The target is a protein-tyrosine-phosphatase from Dentipellis, possibly just one domain of it.

Target sequence: MVLWSNIDTIVDGRLFLGSLPAAESIYSLEQHRITHVLSVCTESIPQRPYIFHMQVPVEDDERANLLGWFPSTCQFIENAMQSGGVVLVHSLHGISRAAAVVAAYLMFKKGFNSYGAQYAVHGCRPYVKPNDGFKDQLRTFESFLFTEANCDPIQQGHTCPRRSMK

The site is a largely nonpolar patch of helices and neighboring loops, approached by an 87-residue minibinder.

Starting binder: MSGEEFEEALERAKRRFKRDASDRLSDEQIDEIYRDLREMVKRGNITYEGLKEYLRSKGLEVDNELIGNVAMLALAIRDVLREMRRQ

Here is the predicted structure of the unmutated complex.
């Protein structure tokens, strides 16, 4: 048994978290029916026909900024999911950067707080460990999501404006 | 927490922002953004779009790195000011 996996399931048949080798492998992409790839790293992947690709060129560094990207990454994943697509979110190792982006999406879509989202991702891929800067940024993102939900009492239960992040 | 301790917490937040943004912003711009964010936080309407509009109004090119750094500062200020009001 391999001590680590290149790709793990977050949402059955819909959302995956992995490493650069998974994103580079046409076999892995086809096996999981991946239609969208979100690269959270500076490394490039081969251009593939019929694969929608977004790149977030961020290092795994406590001072690197994912918080400003979360509205865009959440929207990319959500658009893919709404169109019937299948998403791979990856970074070099699939431990820190990509894990943080997936956690942010779970907060955005499923209502997890930052701890709960990280716990859920860890349950799916046990060696994920966003760096401490990204953990702080997830807590900040939680605060933005909570604040926007409470700005207008009539918007409770309506998260579309918050989830678009306009 | 004393008033002095709250001001020290705000200064720590400002120094963190300066460290992360000094390659993009002058000290004068940092001071101005800090003062403006304190006022915006008192009004209670901090959103990604609101921060982007603010930064554009200052003539700044807004990318995801800048908005993220500004969002971190705004929320740090809000947390300190909320704690001050509870005292």
């Amino acid at each position: 048994m391999v001590l680590w996996s290149n790709i793990d399931t977050i949402v059955d048949g819909r959302l995956f978290l992995g490493s650069l080798p998974a994103a580079e492998s046409i076999y892995s992409l086809e096996q999981h029916r991946i239609t969208h790839v979100l690269s959270v790293c500076t490394e490039s992947i081969p251009q593939r026909p019929y694969i929608f690709h977004m790149q977030v060129p961020v290092e795994d560094d406590e001072r690197a900024n994912l918080l400003g990207w979360f509205p865009s990454t959440c929207q990319f994943i959500e658009n893919a999911m709404q169109s019937g697509g299948v998403v791979l979110v990856h970074s070099l190792h699939g431990i820190s950067r990509a894990a943080a982006v997936v956690a942010a999406y779970l907060m955005f879509k499923k209502g997890f707080n930052s701890y709960g989202a990280q716990y859920a991702v860890h349950g799916c891929r046990p060696y994920v460990k966003p760096n401490d800067g990204f953990k702080d940024q997830l807590r900040t993102f939680e605060s933005f999501l909570f604040t926007e939900a409470n700005c207008d009492p009539i918007q409770q239960g309506h998260t579309c404006p918050r989830r678009s992040m306009k | 927490m004393s008033g002095e301790e709250f001001e020290e917490a705000l200064e720590r937040a400002k120094r963190r922002f300066k460290r992360d943004a000094s390659d993009r912003l002058s000290d004068e711009q940092i001071d101005e953004i800090y003062r403006d964010l304190r006022e915006m936080v008192k009004r209670g309407n901090i959103t990604y779009e609101g921060l982007k509009e603010y930064l554009r109004s200052k003539g700044l090119e807004v990318d995801n790195e800048l908005i993220g750094n500004v969002a971190m500062l705004a929320l740090a200020i809000r947390d300190v000011l909320r704690e001050m009001r509870r005292q």

All structures and outcomes here are computed, with no assay behind them. Each candidate makes swaps in the incumbent, the best binder so far, which changes only when beaten.

## Candidate 1

True or false: alanine in place of Glu49 and Leu75, with glutamate in place of Ala71, strengthens binding? Glu49 has no steady partner, Ala71 touches target Leu67 and Phe144, and Leu75 meets target Thr140, Ser143 and Phe144.

Prediction: False; binding weakens. Ala75 only grazes target Thr140, and binder Tyr48 loses a hydrogen bond. Glu71 puts charge against nonpolar side chains, a plausible cost.

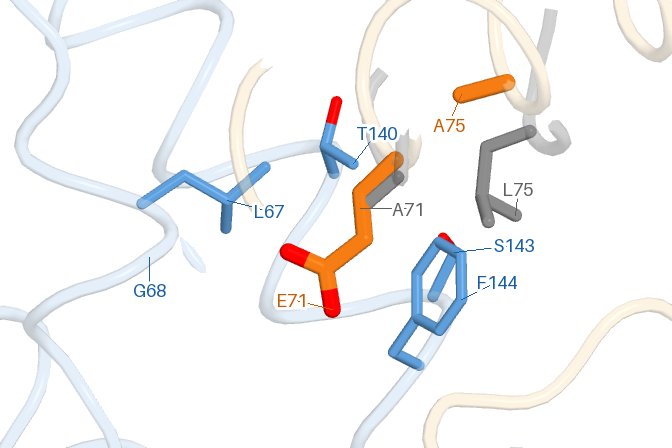
Glu71 and Ala75 near target Leu67, Thr140 and Phe144, with old side chains gray, new ones orange and target residues blue. In every panel, a dashed line is a polar contact in that particular model; the text goes by what most predictions agree on, which may be fewer bonds.

## Candidate 2

What's the likely effect of asparagine in place of Tyr48, alanine in place of Asn64 and leucine in place of Ala71? Tyr48 hydrogen-bonds to target Leu67's backbone and contacts target Pro71, Phe141 and Phe144. Asn64 rests on target Gly68 and Trp69, Ala71 on target Leu67 and Phe144.

Prediction: A large loss in binding, with no reliable placement. Small, polar asparagine may suit Tyr48's greasy surroundings poorly, though any swap could be responsible.

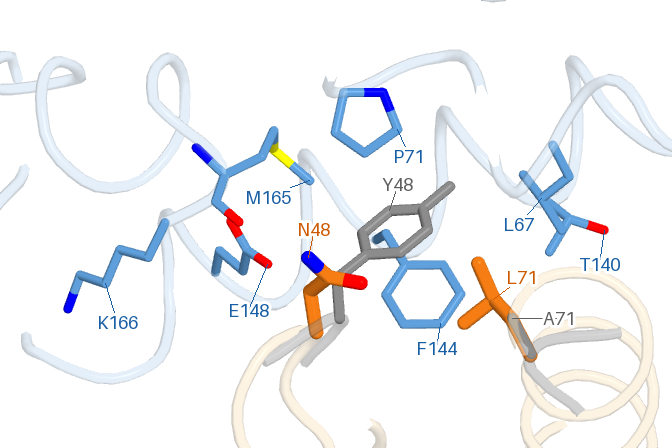
Asn48 and Leu71, overlaid on the earlier pose, near target Leu67, Pro71 and Phe144.

## Candidate 3

Claim: leucine in place of Asn64, beside target Gly68 and Trp69, makes a better binder. Agree or disagree?

Prediction: Disagree; it binds far worse, and its position is uncertain. Leucine may be too bulky for this spot in binder helix 4.

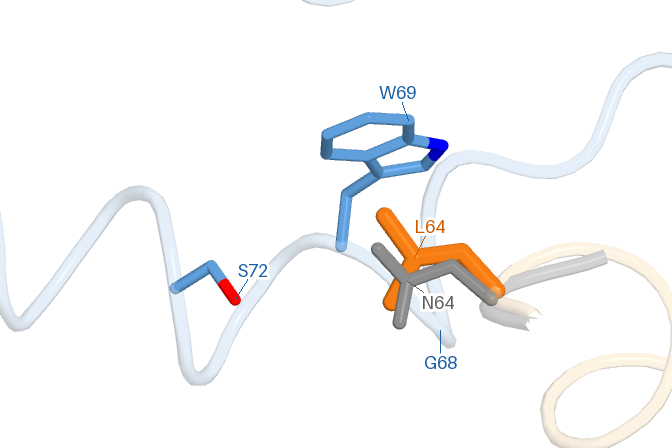
Leu64, overlaid on the earlier pose, near target Gly68 and Trp69.

## Candidate 4

What does tyrosine in place of Ile67, which lies against target Gly68, do to affinity?

Prediction: Lowers it sharply, leaving no dependable pose. Glycine lets a partner approach closely, so a large ring may not fit.

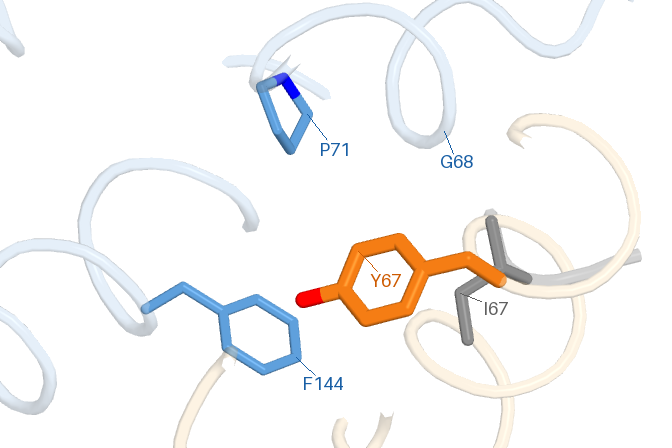
Tyr67 near target Gly68, Pro71 and Phe144.

## Candidate 5

Does phenylalanine in place of Asp20, with histidine in place of Tyr48 and lysine in place of Ile67, hurt binding? Asp20 brushes target Arg63, Tyr48 sits among the target's phenylalanines, and Ile67 covers target Gly68.

Prediction: Yes, badly, and no trustworthy complex emerges. Making two packing positions more polar is a possible cause.

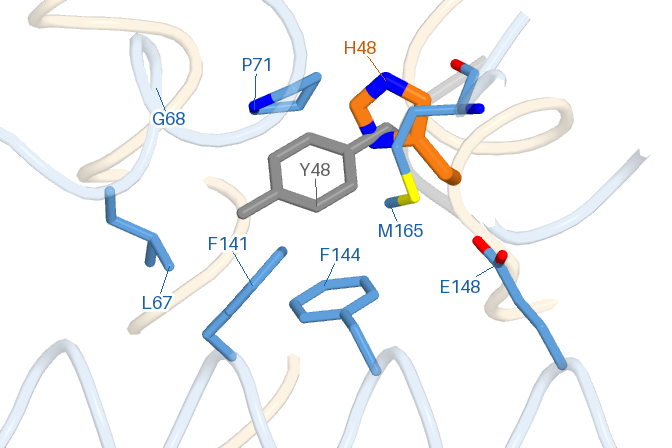
His48, overlaid on the earlier pose, near target Leu67, Pro71, Phe141 and Phe144.

## Candidate 6

True or false: alanine in place of Leu75, by itself, strengthens binding? The leucine presses on target Thr140, Ser143 and Phe144.

Prediction: True, binding improves greatly, making this the incumbent. Ala75 touches the same residues only lightly, and binder Asn69 loses its hydrogen bond to target Asn65. Contacts alone don't explain the gain; perhaps leucine crowded the helices. Candidate 1's loss therefore probably came from its glutamate or its Ala49.

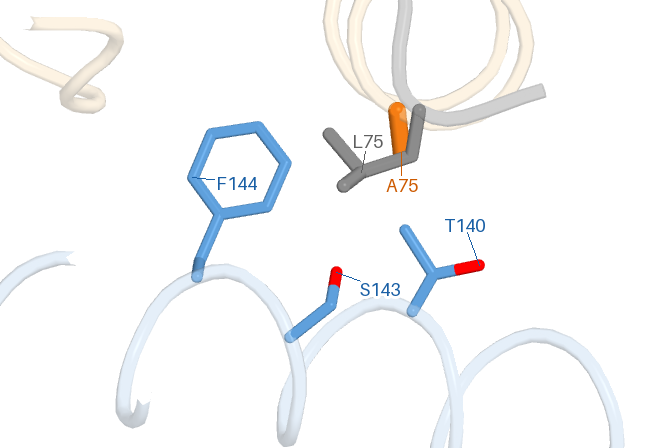
Ala75 near target Thr140, Ser143 and Phe144.

## Candidate 7

What's the likely effect of glycine in place of Arg19, with lysine in place of Leu51 and Arg82? Arg19 lies against the like-charged target Arg63, Leu51 contacts target Phe144, and Arg82 skims target Thr147.

Prediction: A large loss, with no credible pose. Lysine may bury charge beside target Phe144, and glycine may loosen binder helix 1.

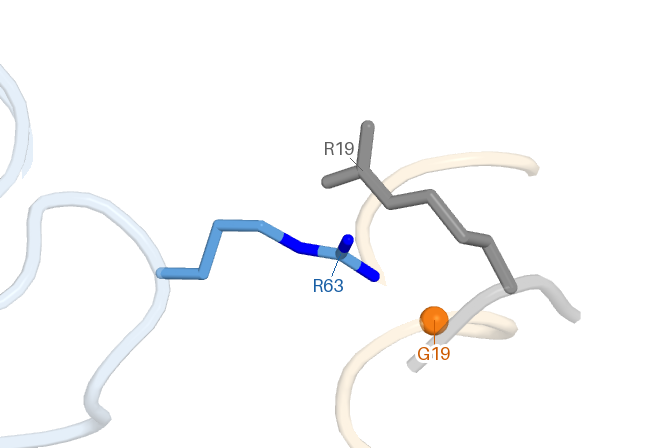
Gly19 near target Arg63.

## Candidate 8

Claim: leucine in place of Tyr48, phenylalanine in place of Gly68 and arginine in place of Ala75 make a better binder. Agree or disagree? Tyr48 contacts target Pro71, Phe141 and Phe144, binder Gly68 grazes target Asn65, Leu67 and Gly68, and Ala75 grazes target Thr140, Ser143 and Phe144.

Prediction: Disagree; it binds far worse and cannot be placed reliably. Enlarging two small residues probably crowds the interface, so leucine cannot be judged separately.

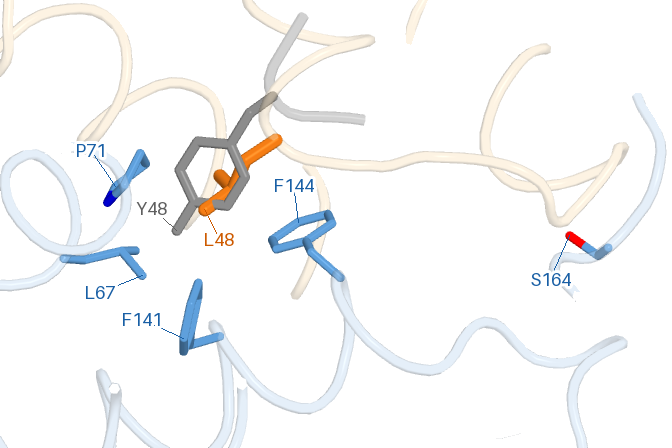
Leu48 near target Leu67, Pro71, Phe141 and Phe144.

## Candidate 9

What does proline in place of Asn64, against target Gly68 and Trp69, do to affinity?

Prediction: Raises it, and Pro64 is carried forward. It keeps both contacts, and binder Asn69 regains its hydrogen bond to target Asn65. Unlike leucine, proline is compact and rigid, which may steady this end of helix 4.

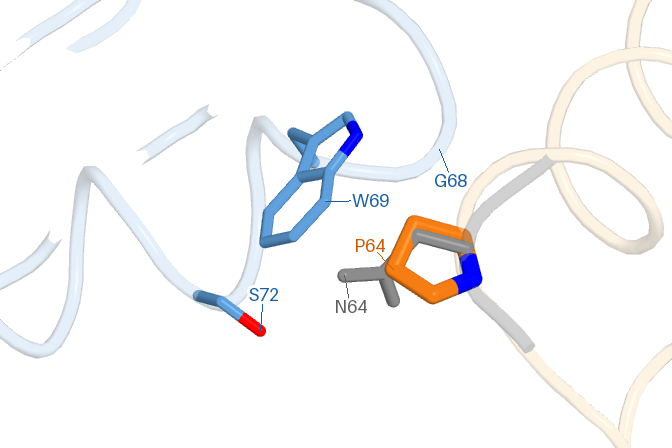
Pro64 near target Gly68 and Trp69.

## Candidate 10

Does alanine in place of Ile46, a loop residue resting on target Phe144, hurt binding?

Prediction: No, binding is essentially unchanged, and the incumbent stays. Alanine hardly reaches the ring, suggesting this contact is dispensable.

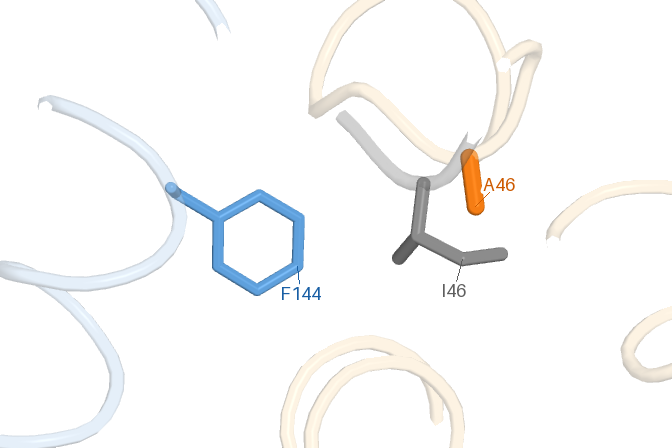
Ala46 near target Phe144.

## Candidate 11

True or false: leucine in place of Ile67, over target Gly68, strengthens binding?

Prediction: False; binding weakens. The contact survives, but hydrogen bonds from binder Tyr48 to target Glu148 and binder Asn69 to target Asn65 disappear, while Pro64 gains one. With tyrosine also faring poorly, isoleucine's particular shape seems to matter.

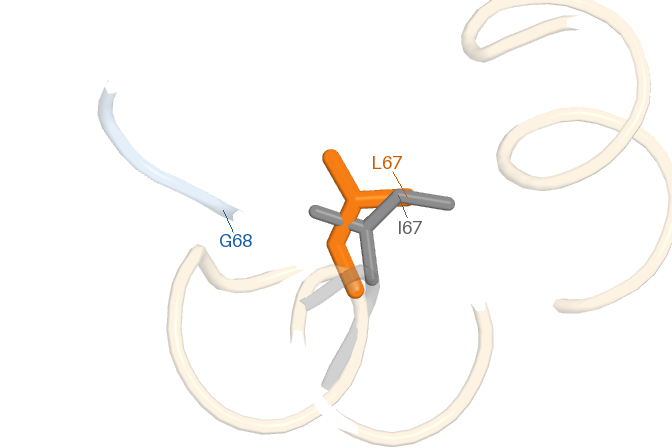
Binder Leu67 near target Gly68.

## Candidate 12

What's the likely effect of isoleucine in place of Tyr48 and Ala71, with lysine in place of Met72? Tyr48 combines nonpolar packing with hydrogen bonds to target Leu67 and Glu148. Ala71 touches target Leu67 and Phe144, and Met72 touches target Leu67, Gln137 and Thr140.

Prediction: A gain in binding, and all three are kept. The binder shifts, losing its contacts with target Arg63. Ile48 gives up the hydrogen bonds but reaches target Phe108, Ile67 and Ile71 both reach target Pro71, and Lys72 retains only target Leu67. Better nonpolar packing is the likely reason, though no single swap can be credited.

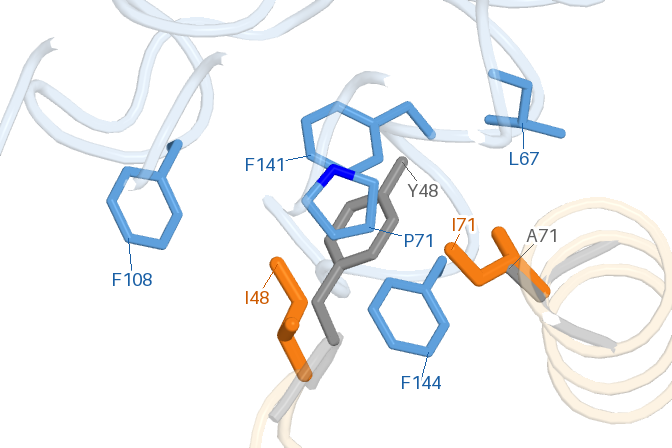
Ile48 and Ile71 near target Leu67, Pro71, Phe108 and Phe144, with the old binder overlaid on the new pose.

## Candidate 13

Claim: arginine in place of Ile67, threonine in place of Ile71 and glutamine in place of Lys72 make a better binder. Agree or disagree? Both isoleucines contact target Pro71, and Lys72 leans on target Leu67.

Prediction: Disagree; it binds far worse. The pose moves, and binder positions 48, 67 and 71 all lose target Pro71. Gln72's new hydrogen bond to target Asn65 apparently cannot repay that packing.

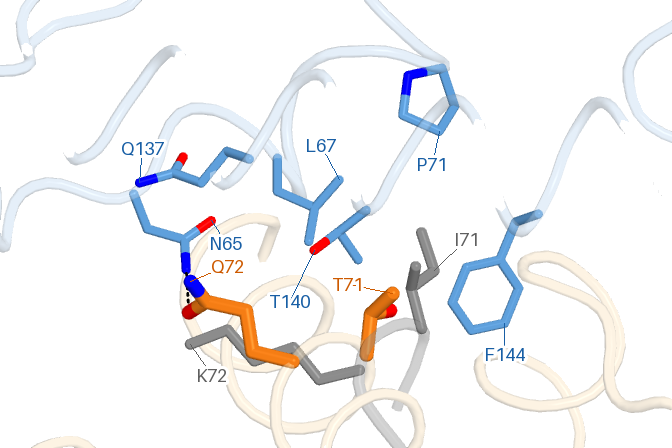
Thr71 and Gln72 near target Asn65, Leu67, Pro71 and Phe144.

## Candidate 14

What does asparagine in place of Glu65 and Ala74, with tyrosine in place of Arg78, do to affinity? Glu65 brushes target Asn65, Ala74 touches target Phe144, and Arg78 hydrogen-bonds to that residue's backbone.

Prediction: Lowers it. In a shifted pose, binder Asn65 hydrogen-bonds to target Asn65, and Tyr78 lies along target Ser143, Phe146 and Thr147. Losing the backbone bond, or putting polar Asn74 against target Phe144, may be the cost.

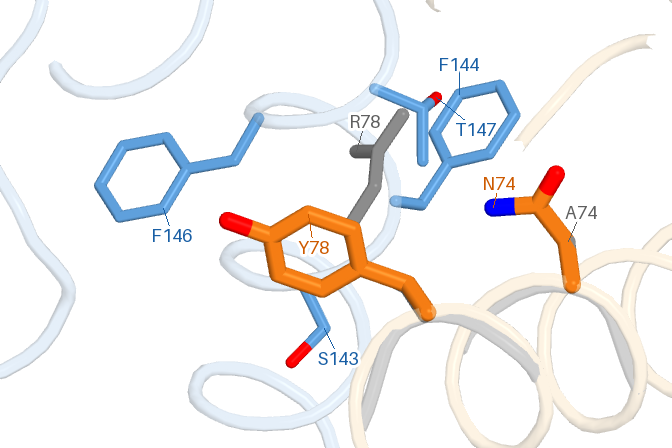
Tyr78 and Asn74 near target Ser143, Phe144, Phe146 and Thr147, with the old binder overlaid on the new pose.

## Candidate 15

Does leucine in place of Glu49, which just reaches target Gln75, hurt binding?

Prediction: Yes, severely. Leu49 finds no steady partner, and the binder moves: Ile48 loses target Phe108, while Ile67 and Ile71 lose target Pro71. Why so peripheral a swap does this is unclear.

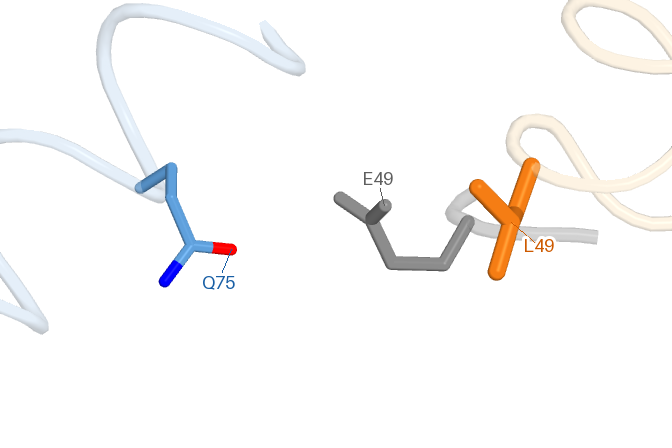
Leu49 near target Gln75.

## Candidate 16

True or false: alanine in place of Ile46, aspartate in place of Glu65 and lysine in place of Arg78 strengthen binding? Ile46 rests on target Phe144, Glu65 grazes target Asn65, and Arg78 bonds to target Phe144's backbone.

Prediction: True, binding improves, giving a new incumbent. Asp65 hydrogen-bonds to target Asn65, Lys78 bonds to the backbones of target Phe144 and Phe146, and binder Arg85 forms a salt bridge with target Glu148. Ala46 made no real difference earlier, so these polar links probably account for the gain.

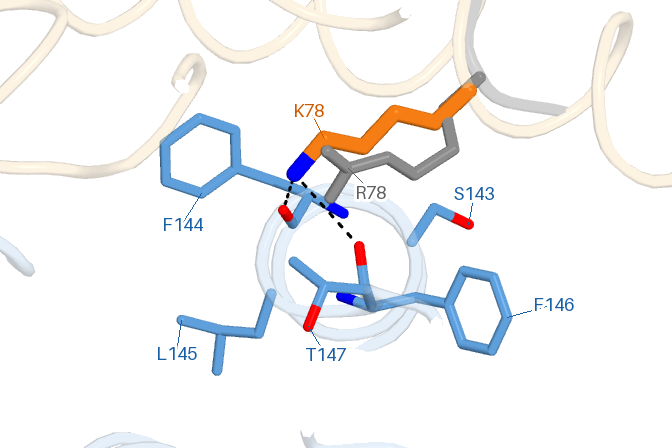
Lys78 near target Ser143, Phe144 and Phe146.

## Candidate 17

What's the likely effect of threonine in place of Ile71, which contacts target Leu67, Pro71 and Phe144?

Prediction: A loss in binding. Thr71 no longer reaches target Pro71, and binder Lys78 loses its bond to target Phe146. Threonine is branched like isoleucine, but probably too short and polar here.

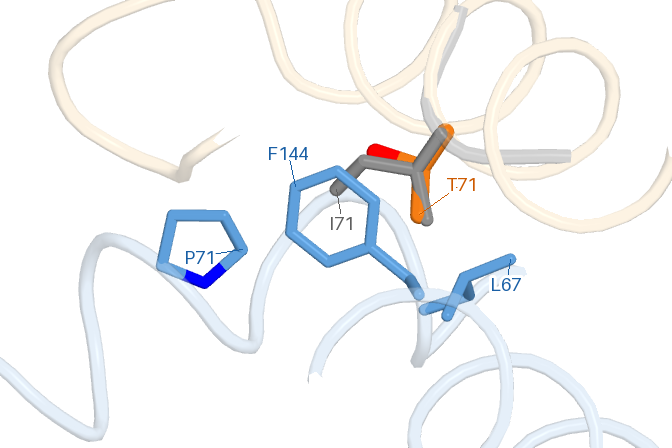
Thr71 near target Leu67, Pro71 and Phe144.

## Candidate 18

Claim: valine in place of Ala74, against target Phe144, makes a better binder. Agree or disagree?

Prediction: Disagree; it's about equal, so the incumbent stays. Valine keeps the contact while binder Ile67 loses target Pro71, suggesting the extra bulk is tolerated without benefit.

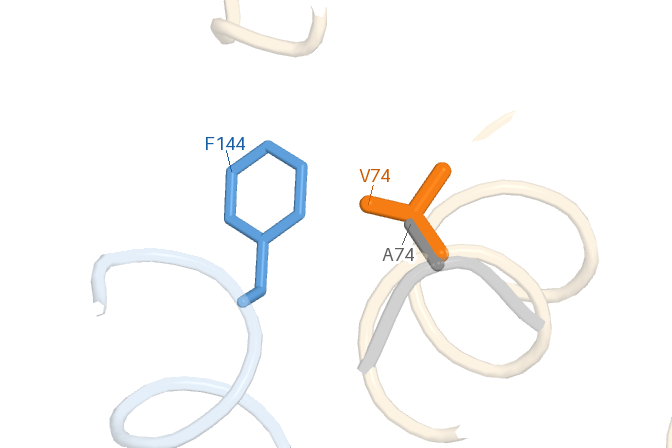
Val74 near target Phe144.

## What this target wants

The best design is candidate 16, predicted to bind far better than the start, with a confidently modelled interface. It carries Ala46, Ile48, Pro64, Asp65, Ile71, Lys72, Ala75 and Lys78.

Final binder: MSGEEFEEALERAKRRFKRDASDRLSDEQIDEIYRDLREMVKRGNATIEGLKEYLRSKGLEVDPDLIGNVIKLAAAIKDVLREMRRQ

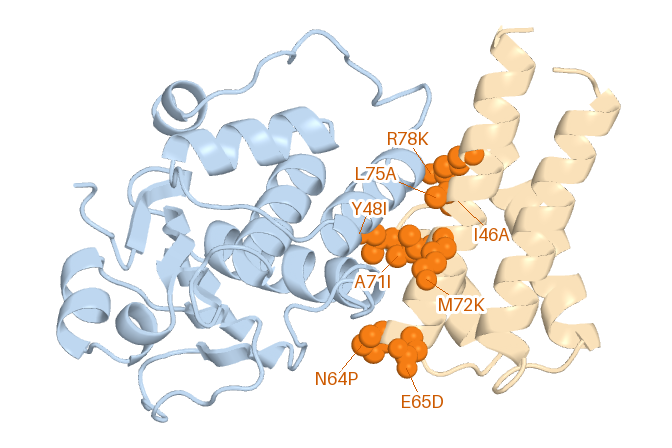
The final complex, with the target pale blue, the binder pale orange and side chains that differ from the start as orange spheres.

The predictions favor a closely fitted nonpolar core. Binder Ile48, Leu51, Ile67 and Ile71 together cover target Leu67, Gly68, Pro71, Phe108, Phe141 and Phe144, and single swaps support isoleucine at 67 and 71. Around this core they favor compact residues: proline at binder position 64, alanine at 75, and alanine or valine at 74.

At the rim, the favored design makes polar links, from binder Asp65 to target Asn65, Lys78 to the backbones of target Phe144 and Phe146, Asp79 to target Ser143, and Arg85 to target Glu148. None of these was tested alone.

The predictions argue against leucine at binder positions 49, 64, 67 and 75, tyrosine at 67 and threonine at 71. Charged residues in the core also look unfavorable, though they appear only alongside other swaps.